A binder to this site had to accommodate several kinds of chemistry in a small area. Exposed leucines and a tryptophan lay among lysines, an arginine and a histidine on helices, while a short connecting loop offered backbone groups and a serine hydroxyl. Covering the greasy side chains risked burying their polar neighbors without partners.

The target was a protein annotated as containing the C-terminal domain of large ribosomal subunit protein bL12, and the starting binder was an antibody Fv. All structures and outcomes described here came from calculation, and none was measured in the laboratory.

Target sequence: MEGEYFALVCDGVPILVVLTDTGPNLLEAVKVVSRHTGLSLWHSKLLLGDLPATLLDDVTGDRAERLITDLRTVGAAAEIRYR

Starting Fv: VH: EVKLEESGGGLVQPGGSMKLSCAASGFTFSNYEMDWVRQSPEKGLEWVAEILQKSVNYAIHYAESVKGRFTVSRDDSKSSVYLQMNSLRAEDTGIYYCSGVDGPYWGQGTLVTVSA VL: QVVLTQSPGIMSASPGEKVTITCSASSSVDFMYWFQQKPGTSPKLWIYSTSDLASGVPARFRGSGSGTSYSLTISRMEAEDAATYYCQQHDKFIRTFGGGTKLEIK

Predicted structure:
Amino acid sequence: MEGEYFALVCDGVPILVVLTDTGPNLLEAVKVVSRHTGLSLWHSKLLLGDLPATLLDDVTGDRAERLITDLRTVGAAAEIRYR
Amino acid sequence: EVKLEESGGGLVQPGGSMKLSCAASGFTFSNYEMDWVRQSPEKGLEWVAEILQKSVNYAIHYAESVKGRFTVSRDDSKSSVYLQMNSLRAEDTGIYYCSGVDGPYWGQGTLVTVSA
Amino acid sequence: QVVLTQSPGIMSASPGEKVTITCSASSSVDFMYWFQQKPGTSPKLWIYSTSDLASGVPARFRGSGSGTSYSLTISRMEAEDAATYYCQQHDKFIRTFGGGTKLEIK
Repeated sequence: MEGEYFALVCDGVPILVVLTDTGPNLLEAVKVVSRHTGLSLWHSKLLLGDLPATLLDDVTGDRAERLITDLRTVGAAAEIRYR
Repeated sequence: EVKLEESGGGLVQPGGSMKLSCAASGFTFSNYEMDWVRQSPEKGLEWVAEILQKSVNYAIHYAESVKGRFTVSRDDSKSSVYLQMNSLRAEDTGIYYCSGVDGPYWGQGTLVTVSA
Repeated sequence: QVVLTQSPGIMSASPGEKVTITCSASSSVDFMYWFQQKPGTSPKLWIYSTSDLASGVPARFRGSGSGTSYSLTISRMEAEDAATYYCQQHDKFIRTFGGGTKLEIK
């Protein structure tokens, strides 16, 4: 049970990562999004053309924080949302 | 680490059918869009089809040259992508690769020869 | 769809020479990719998002360009760089490739 405790606490709560601001350089934000979502650069650019944009759905908090951190480095902003 | 392995190629007559498979490992397959690309001496590298991941509802697109004849599909539980090819033509001859997200992942390819 | 024209089709370079391969697009694109292919192997991603080197690619390689004009540059040619190089773009669901530049060592 101990090794499963954190999984049980986090289980069943979907985490979304939603982009709210692409920052000063759209193409740099597109590159970050592509790397984290597995979408091509073109599909990532299309996704970012309609903000707010859901970038990740039903992911771990660690994966969400890595994406948010990387987006911040290029001046973009995203937030975690709960579904 | 990351590995893509195509299979199912071979010799087929014009008008015939063939199904290619690509088995993936070493990454979370269900998070990534996948593509089929072919290569021939006459046409070089030519994109064939894409199938996106669950997060974008498995959207599918085809090159005009194969639309209506080829069907791409994926099975995330098997980490596999497939290409069903029908009404094959001589110009479909080539090495078929599966590829992941803008090309960092490519298989070794499987040869398809369409010849009478 | 976007047509990519590579130049030159074939070239030779001596060890230590600077090499420049160009890729011209028929309409503006945001990103260019470059692939290296050696005989008997599949293409390998070499440069992505115009200027970012793929993992394991030597620092002597550089990608640059914007709009309709892109290039791959090798600051000092080495024998292992002999290969065919392809540019590729992705626009409106369609990926297109250049015809390739075969780079030979003298």

Heavy and light chain residues carry the prefixes H: and L:, and target residues have no prefix. Numbering runs sequentially along each chain rather than following an antibody scheme. In the starting model, the heavy chain met the G38–L39–S40 loop and H43. The light chain covered L27, V30, L41 and W42, and formed salt bridges from L:D30 to K45 and from L:D52 to K31. Each candidate was made from the best design so far and compared with it.

## Candidate 1: H:E33Y

The first change, H:E33Y, replaced a CDR-H1 glutamate that lay against L39 and S40. It hydrogen-bonded to S40 and its backbone, and made a main-chain hydrogen bond with G38.

Predicted affinity was about unchanged, so the change was not kept. Tyrosine still rested against L39 and S40, but the position's hydrogen bonds disappeared, as did the one from H:E50 to H43. The ring's broad surface may have compensated for the lost polar interactions.

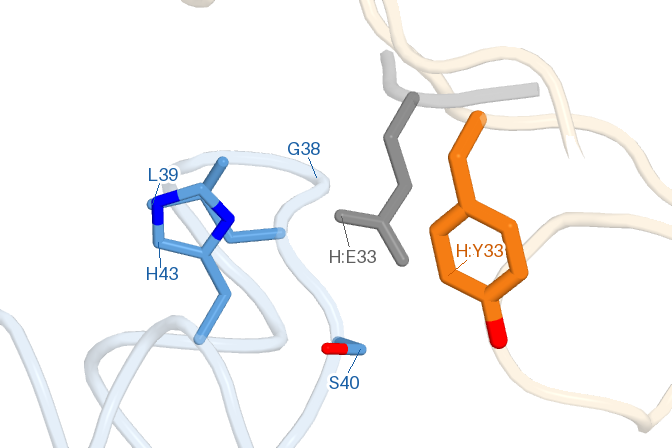
H:E33Y beside G38, L39, S40 and H43, with the old side chain in gray, the new one in orange and target residues in blue. The close-ups each come from a single predicted structure, whose polar contacts are dashed; some don't hold up in repeat predictions, and the text doesn't count them.

## Candidate 2: L:F93W

In CDR-L3, L:F93W enlarged an aromatic side chain that leaned on H43.

The change was computed to be roughly neutral and was left behind. Tryptophan only grazed W42 and H43, and H:E33 lost a hydrogen bond to S40. The larger ring apparently found no useful extra surface.

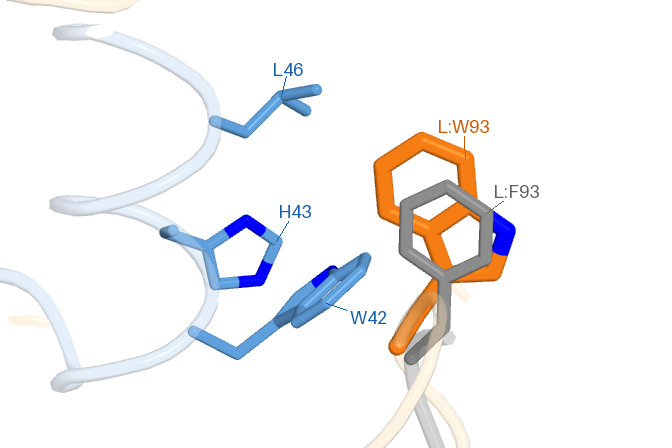
L:F93W with target residues W42, H43 and L46.

## Candidate 3: H:E33L

H:E33L put a purely hydrophobic side chain in place of the glutamate that bonded to the target loop.

Predicted binding again stayed much the same, and the starting design remained the best. Leucine retained only contact with S40. In CDR-H3, H:V101 drew away from the loop and H:D102 lost its hydrogen bond to the L41 backbone, while the framework residue L:Y48 picked up contacts with S34 and L41. These shifts may have offset one another. As with tyrosine, the glutamate's hydrogen bonds seemed replaceable.

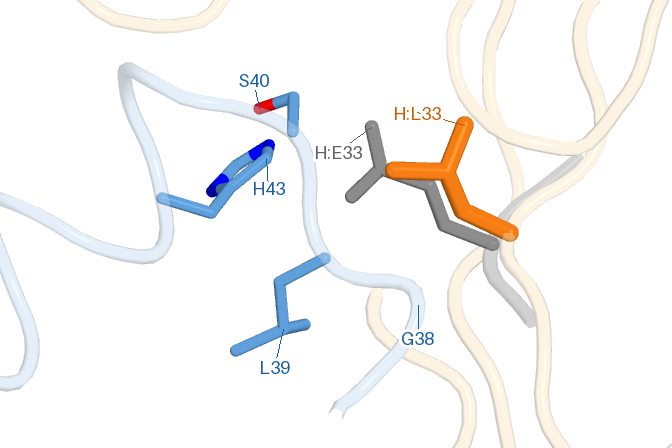
H:E33L alongside G38, L39, S40 and H43.

## Candidate 4: L:F93N

L:F93N exchanged the phenylalanine against H43 for a small, polar amide.

This was predicted to strengthen binding, and the candidate became the best design so far. Asparagine formed a hydrogen bond to W42. L:Y48 also bonded to S34 and touched L41, while H:V101 left the loop and H:E33 lost its main-chain bond to G38. Since the same L:Y48 contacts had appeared in candidate 3 without a net benefit, the bond to W42 was the likelier explanation. A well-placed polar group seemed to suit this spot better than either aromatic ring.

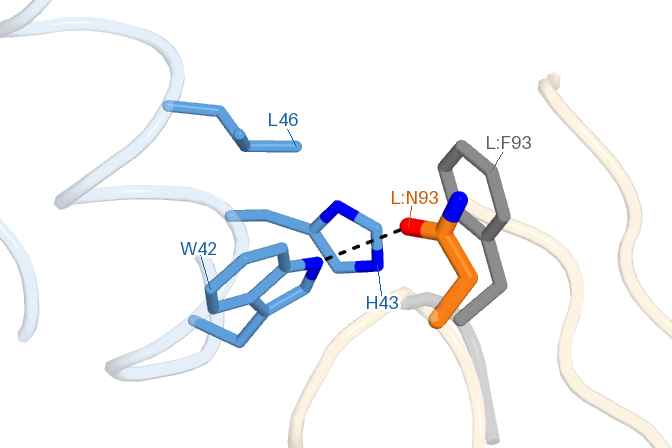
L:F93N near W42, H43 and L46.

## Candidate 5: L:H90R

With L:N93 in place, L:H90R altered a CDR-L3 histidine that hydrogen-bonded to S40 and lay against W42.

Predicted affinity fell sharply, and the change was discarded. Arginine lost the bond to S40 and made only glancing contact with W42, and the L:Y48 contacts vanished too. Although arginine can donate hydrogen bonds, its long, charged side chain probably could not reproduce the geometry of the compact ring.

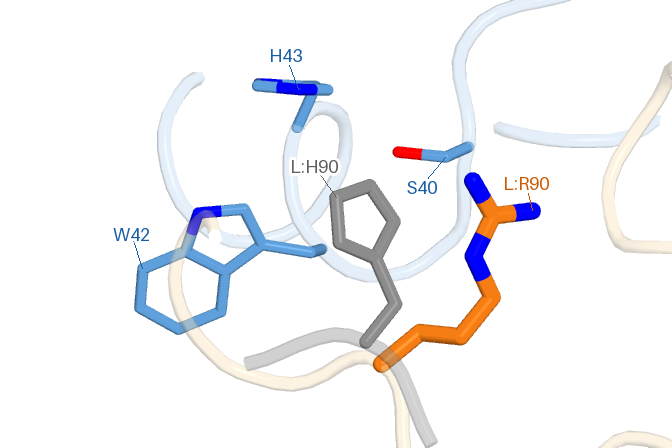
L:H90R with S40, W42 and H43 of the target.

## Candidate 6: L:H90L

L:H90L replaced the same histidine, the partner of S40 and W42, with an uncharged residue nearer its size.

This too was computed to be strongly unfavorable, so histidine stayed. Leucine merely brushed S40 and W42, and no losses appeared elsewhere. Arginine's charge and length therefore could not be the whole story at this position. Both replacements lacked a flat ring that could sit against W42 while bonding to S40, and that combination was probably what mattered.

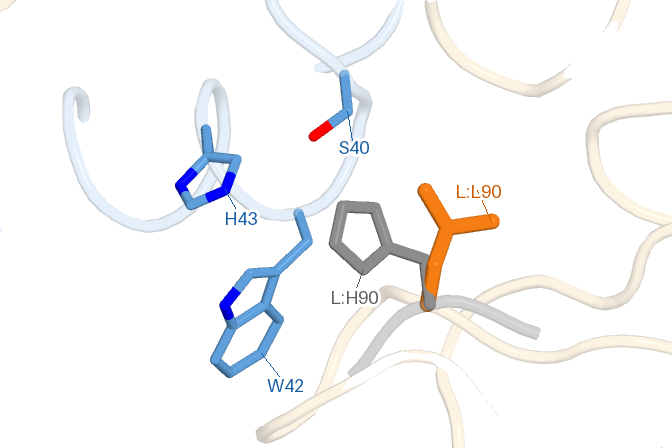
L:H90L next to S40, W42 and H43.

## Candidate 7: H:N31E and H:P104K

This candidate combined H:N31E in CDR-H1 with H:P104K in CDR-H3. The asparagine had only skimmed T37 and G38, and the proline had no consistent contact with the target.

Together they were predicted to strengthen binding, and both were carried forward. H:E31 reached R63 to form a salt bridge, while H:K104 made no lasting contact. H:Q53 gained a hydrogen bond to the G38 backbone, and L:Y48 lost its contacts. The new charge pair was the most visible explanation, but removing a proline can alter a loop's conformation, and neither change was tested alone.

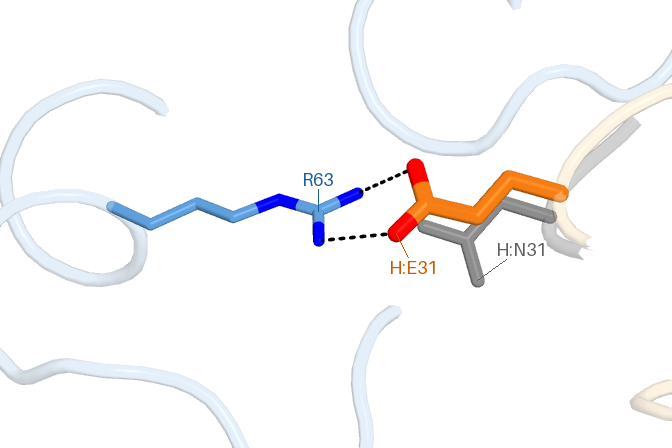
H:N31E and the target's R63.

## Candidate 8: H:D102S

H:D102S shortened a CDR-H3 aspartate that touched S40 and hydrogen-bonded to the backbone of L41.

The change had little effect on predicted affinity and was not adopted. Serine lost the backbone bond and scarcely reached S40, and H:E33 lost contact with L39. Perhaps the aspartate's bond had only just repaid the cost of stripping water from its carboxylate.

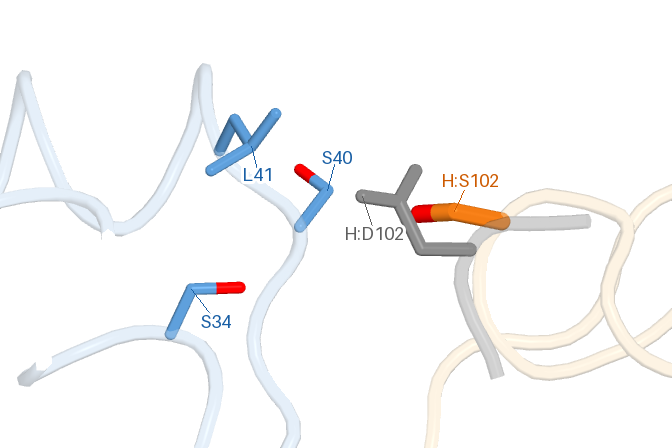
H:D102S among S34, S40 and L41.

## Candidate 9: H:D102N

H:D102N kept the shape of the aspartate beside S40 and L41 but removed its charge.

The computed effect was again about neutral, and aspartate was retained. Asparagine touched S40 and hydrogen-bonded to the backbone of G38, L39 and S40. At the same time, H:E33 lost its bonds to S40 and its contact with L39. One residue's hold on the loop seemed to have been traded for another's, which shows why new hydrogen bonds must be weighed against losses nearby.

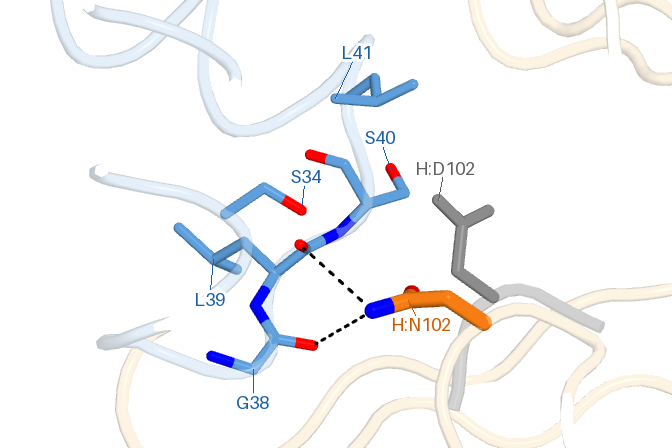
H:D102N with S34, G38, L39, S40 and L41.

## Candidate 10: H:E50Y

In CDR-H2, H:E50Y replaced a glutamate that both touched and hydrogen-bonded to H43.

Predicted affinity fell, and the change was dropped. Tyrosine preserved both interactions, and H:E33 gained a bond to H43. However, L:H90 lost its bond to S40 and L:D91 lost contact with W42. The bulky ring may have disturbed the neighboring CDR-L3, a reading consistent with the sensitivity already seen at L:H90.

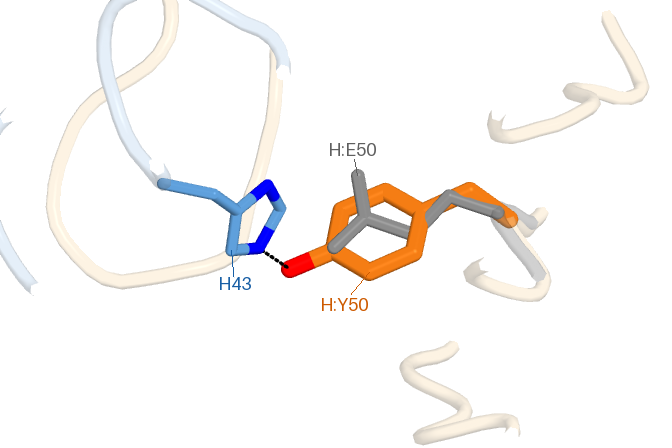
H:E50Y beside the target's H43.

## Candidate 11: L:Y33F

L:Y33F removed the hydroxyl from a CDR-L1 tyrosine that rested against L41.

The change was predicted to weaken binding and was not kept. Phenylalanine still met L41, but L:D30 lost contact with L27 and L:F31 with V30, while H:Q53 moved its backbone hydrogen bond from G38 to T37. The hydroxyl had shown no bond to the target, so its role was unclear. It may have helped position CDR-L1 over the hydrophobic patch.

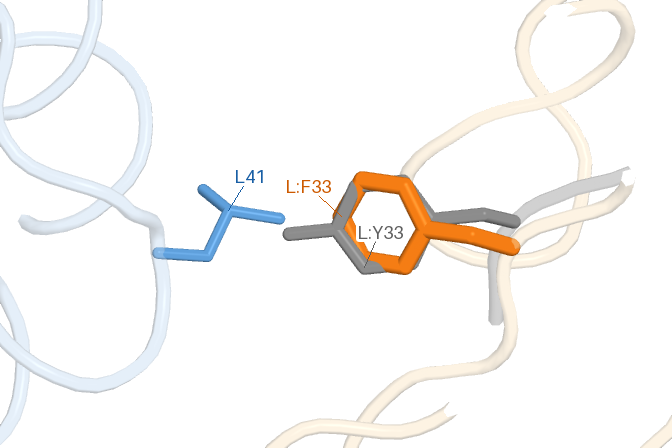
L:Y33F and the target's L41.

## Candidate 12: H:E33R

H:E33R reversed the charge of the glutamate, which by then lay against L39, S40 and H43 and still hydrogen-bonded to S40.

Binding was predicted to weaken greatly, and the glutamate stayed. Arginine made only slight contact with S40, H:E50 lost its hold on H43, and H:D102 lost contact with S40. Tyrosine and leucine had been tolerated here, albeit in the starting design, so lost hydrogen bonds alone were an unlikely explanation. More probably, a long cation disrupted the acidic side chains arranged around S40 and H43.

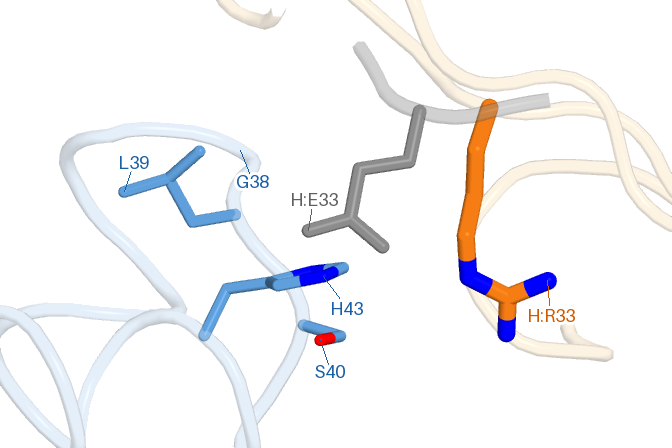
H:E33R near G38, L39, S40 and H43.

## Candidate 13: L:D91T

L:D91T substituted threonine for a CDR-L3 aspartate in contact with W42.

Predicted affinity rose, making this the best design so far. Threonine touched W42 as aspartate had, and nothing shifted elsewhere, so the contacts did not explain the gain. One plausible reason is that a neutral side chain with a methyl group is easier to bury against an indole than a carboxylate is.

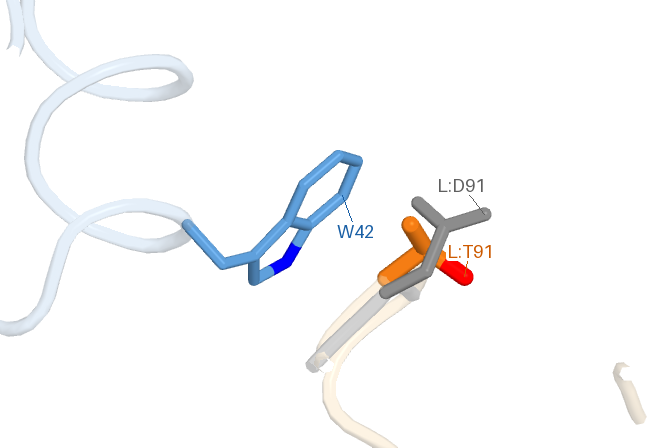
L:D91T beside the target's W42.

## Candidate 14: L:Y48V and L:N93V

L:Y48V and L:N93V introduced valines in the framework and CDR-L3. In the best design so far, the tyrosine was again bonded to S34 and touching L41, while the asparagine bonded to W42 and lay against H43.

The pair was computed to be highly unfavorable, and neither was kept. Both hydrogen bonds disappeared, leaving L:V48 only grazing L41 and L:V93 only grazing W42 and H43. H:E33 also lost contact with L39 and H43 and a bond to S40. Valine probably lacked the reach and polarity for these roles, though the penalty could not be divided between the changes.

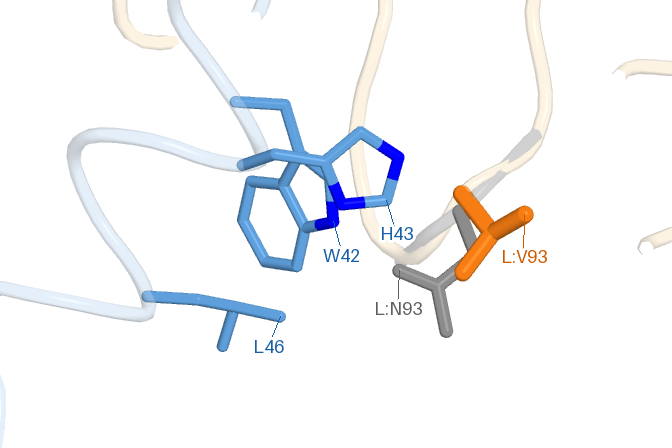
L:N93V with W42, H43 and L46.

## Candidate 15: L:D30V and L:Y33H

Within CDR-L1, L:D30V was paired with L:Y33H. The aspartate touched L27 and formed a salt bridge with K45, and the tyrosine covered L41.

Predicted affinity dropped steeply, and both changes were discarded. Valine still touched L27 and K45 but could not form the salt bridge, histidine hardly reached L41, and H:Q53 lost its bond to G38. Either the lost charge pair or the poorer cover of L41 could have been responsible, and both may have contributed.

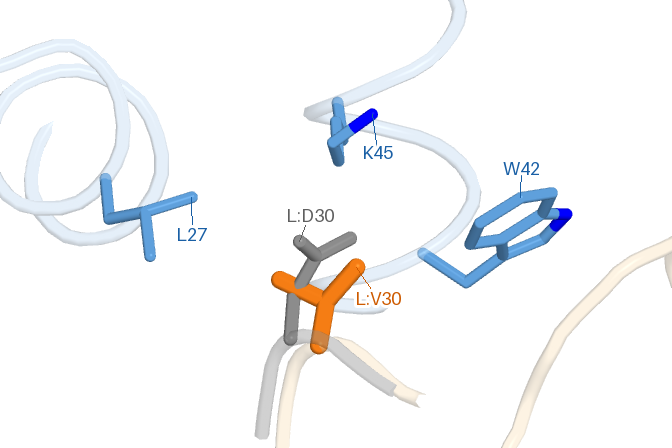
L:D30V near L27, W42 and K45.

## The resulting design

The best design overall was candidate 13, carrying H:N31E, H:P104K, L:D91T and L:F93N. It was predicted to bind far more strongly than the starting Fv, and its interface was modelled with confidence.

Final Fv: VH: EVKLEESGGGLVQPGGSMKLSCAASGFTFSEYEMDWVRQSPEKGLEWVAEILQKSVNYAIHYAESVKGRFTVSRDDSKSSVYLQMNSLRAEDTGIYYCSGVDGKYWGQGTLVTVSA VL: QVVLTQSPGIMSASPGEKVTITCSASSSVDFMYWFQQKPGTSPKLWIYSTSDLASGVPARFRGSGSGTSYSLTISRMEAEDAATYYCQQHTKNIRTFGGGTKLEIK

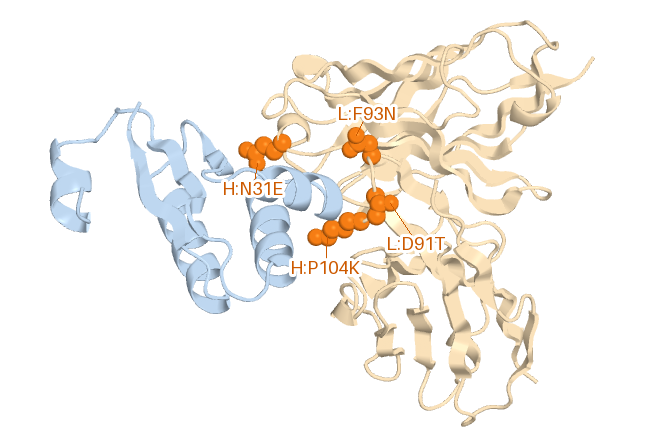
The final complex, with the target in pale blue, the binder in pale orange and side chains that differ from the start as orange spheres.

## What this target wants from a binder

The predictions favored compact, neutral, polar side chains in CDR-L3 around S40, W42 and H43: histidine at L:90, threonine at L:91 and asparagine at L:93. Over the hydrophobic patch of L27, V30 and L41, the favored design kept the aromatics L:F31, L:Y33 and L:Y48, with tyrosine preferred to phenylalanine at L:33.

Acidic residues met the basic rim, with H:E31 opposite R63, L:D30 opposite K45 and L:D52 opposite K31, although none of these salt bridges was tested in isolation. H43 was better served by glutamate than tyrosine at H:50. Along the target loop, H:33 and H:102 accepted neutral replacements without any predicted gain.

The predictions argued against replacing L:H90, placing arginine at H:33 or putting a bulky ring at H:50. They also disfavored the paired changes that exchanged polar or aromatic light chain contacts for smaller side chains unable to make the same bonds.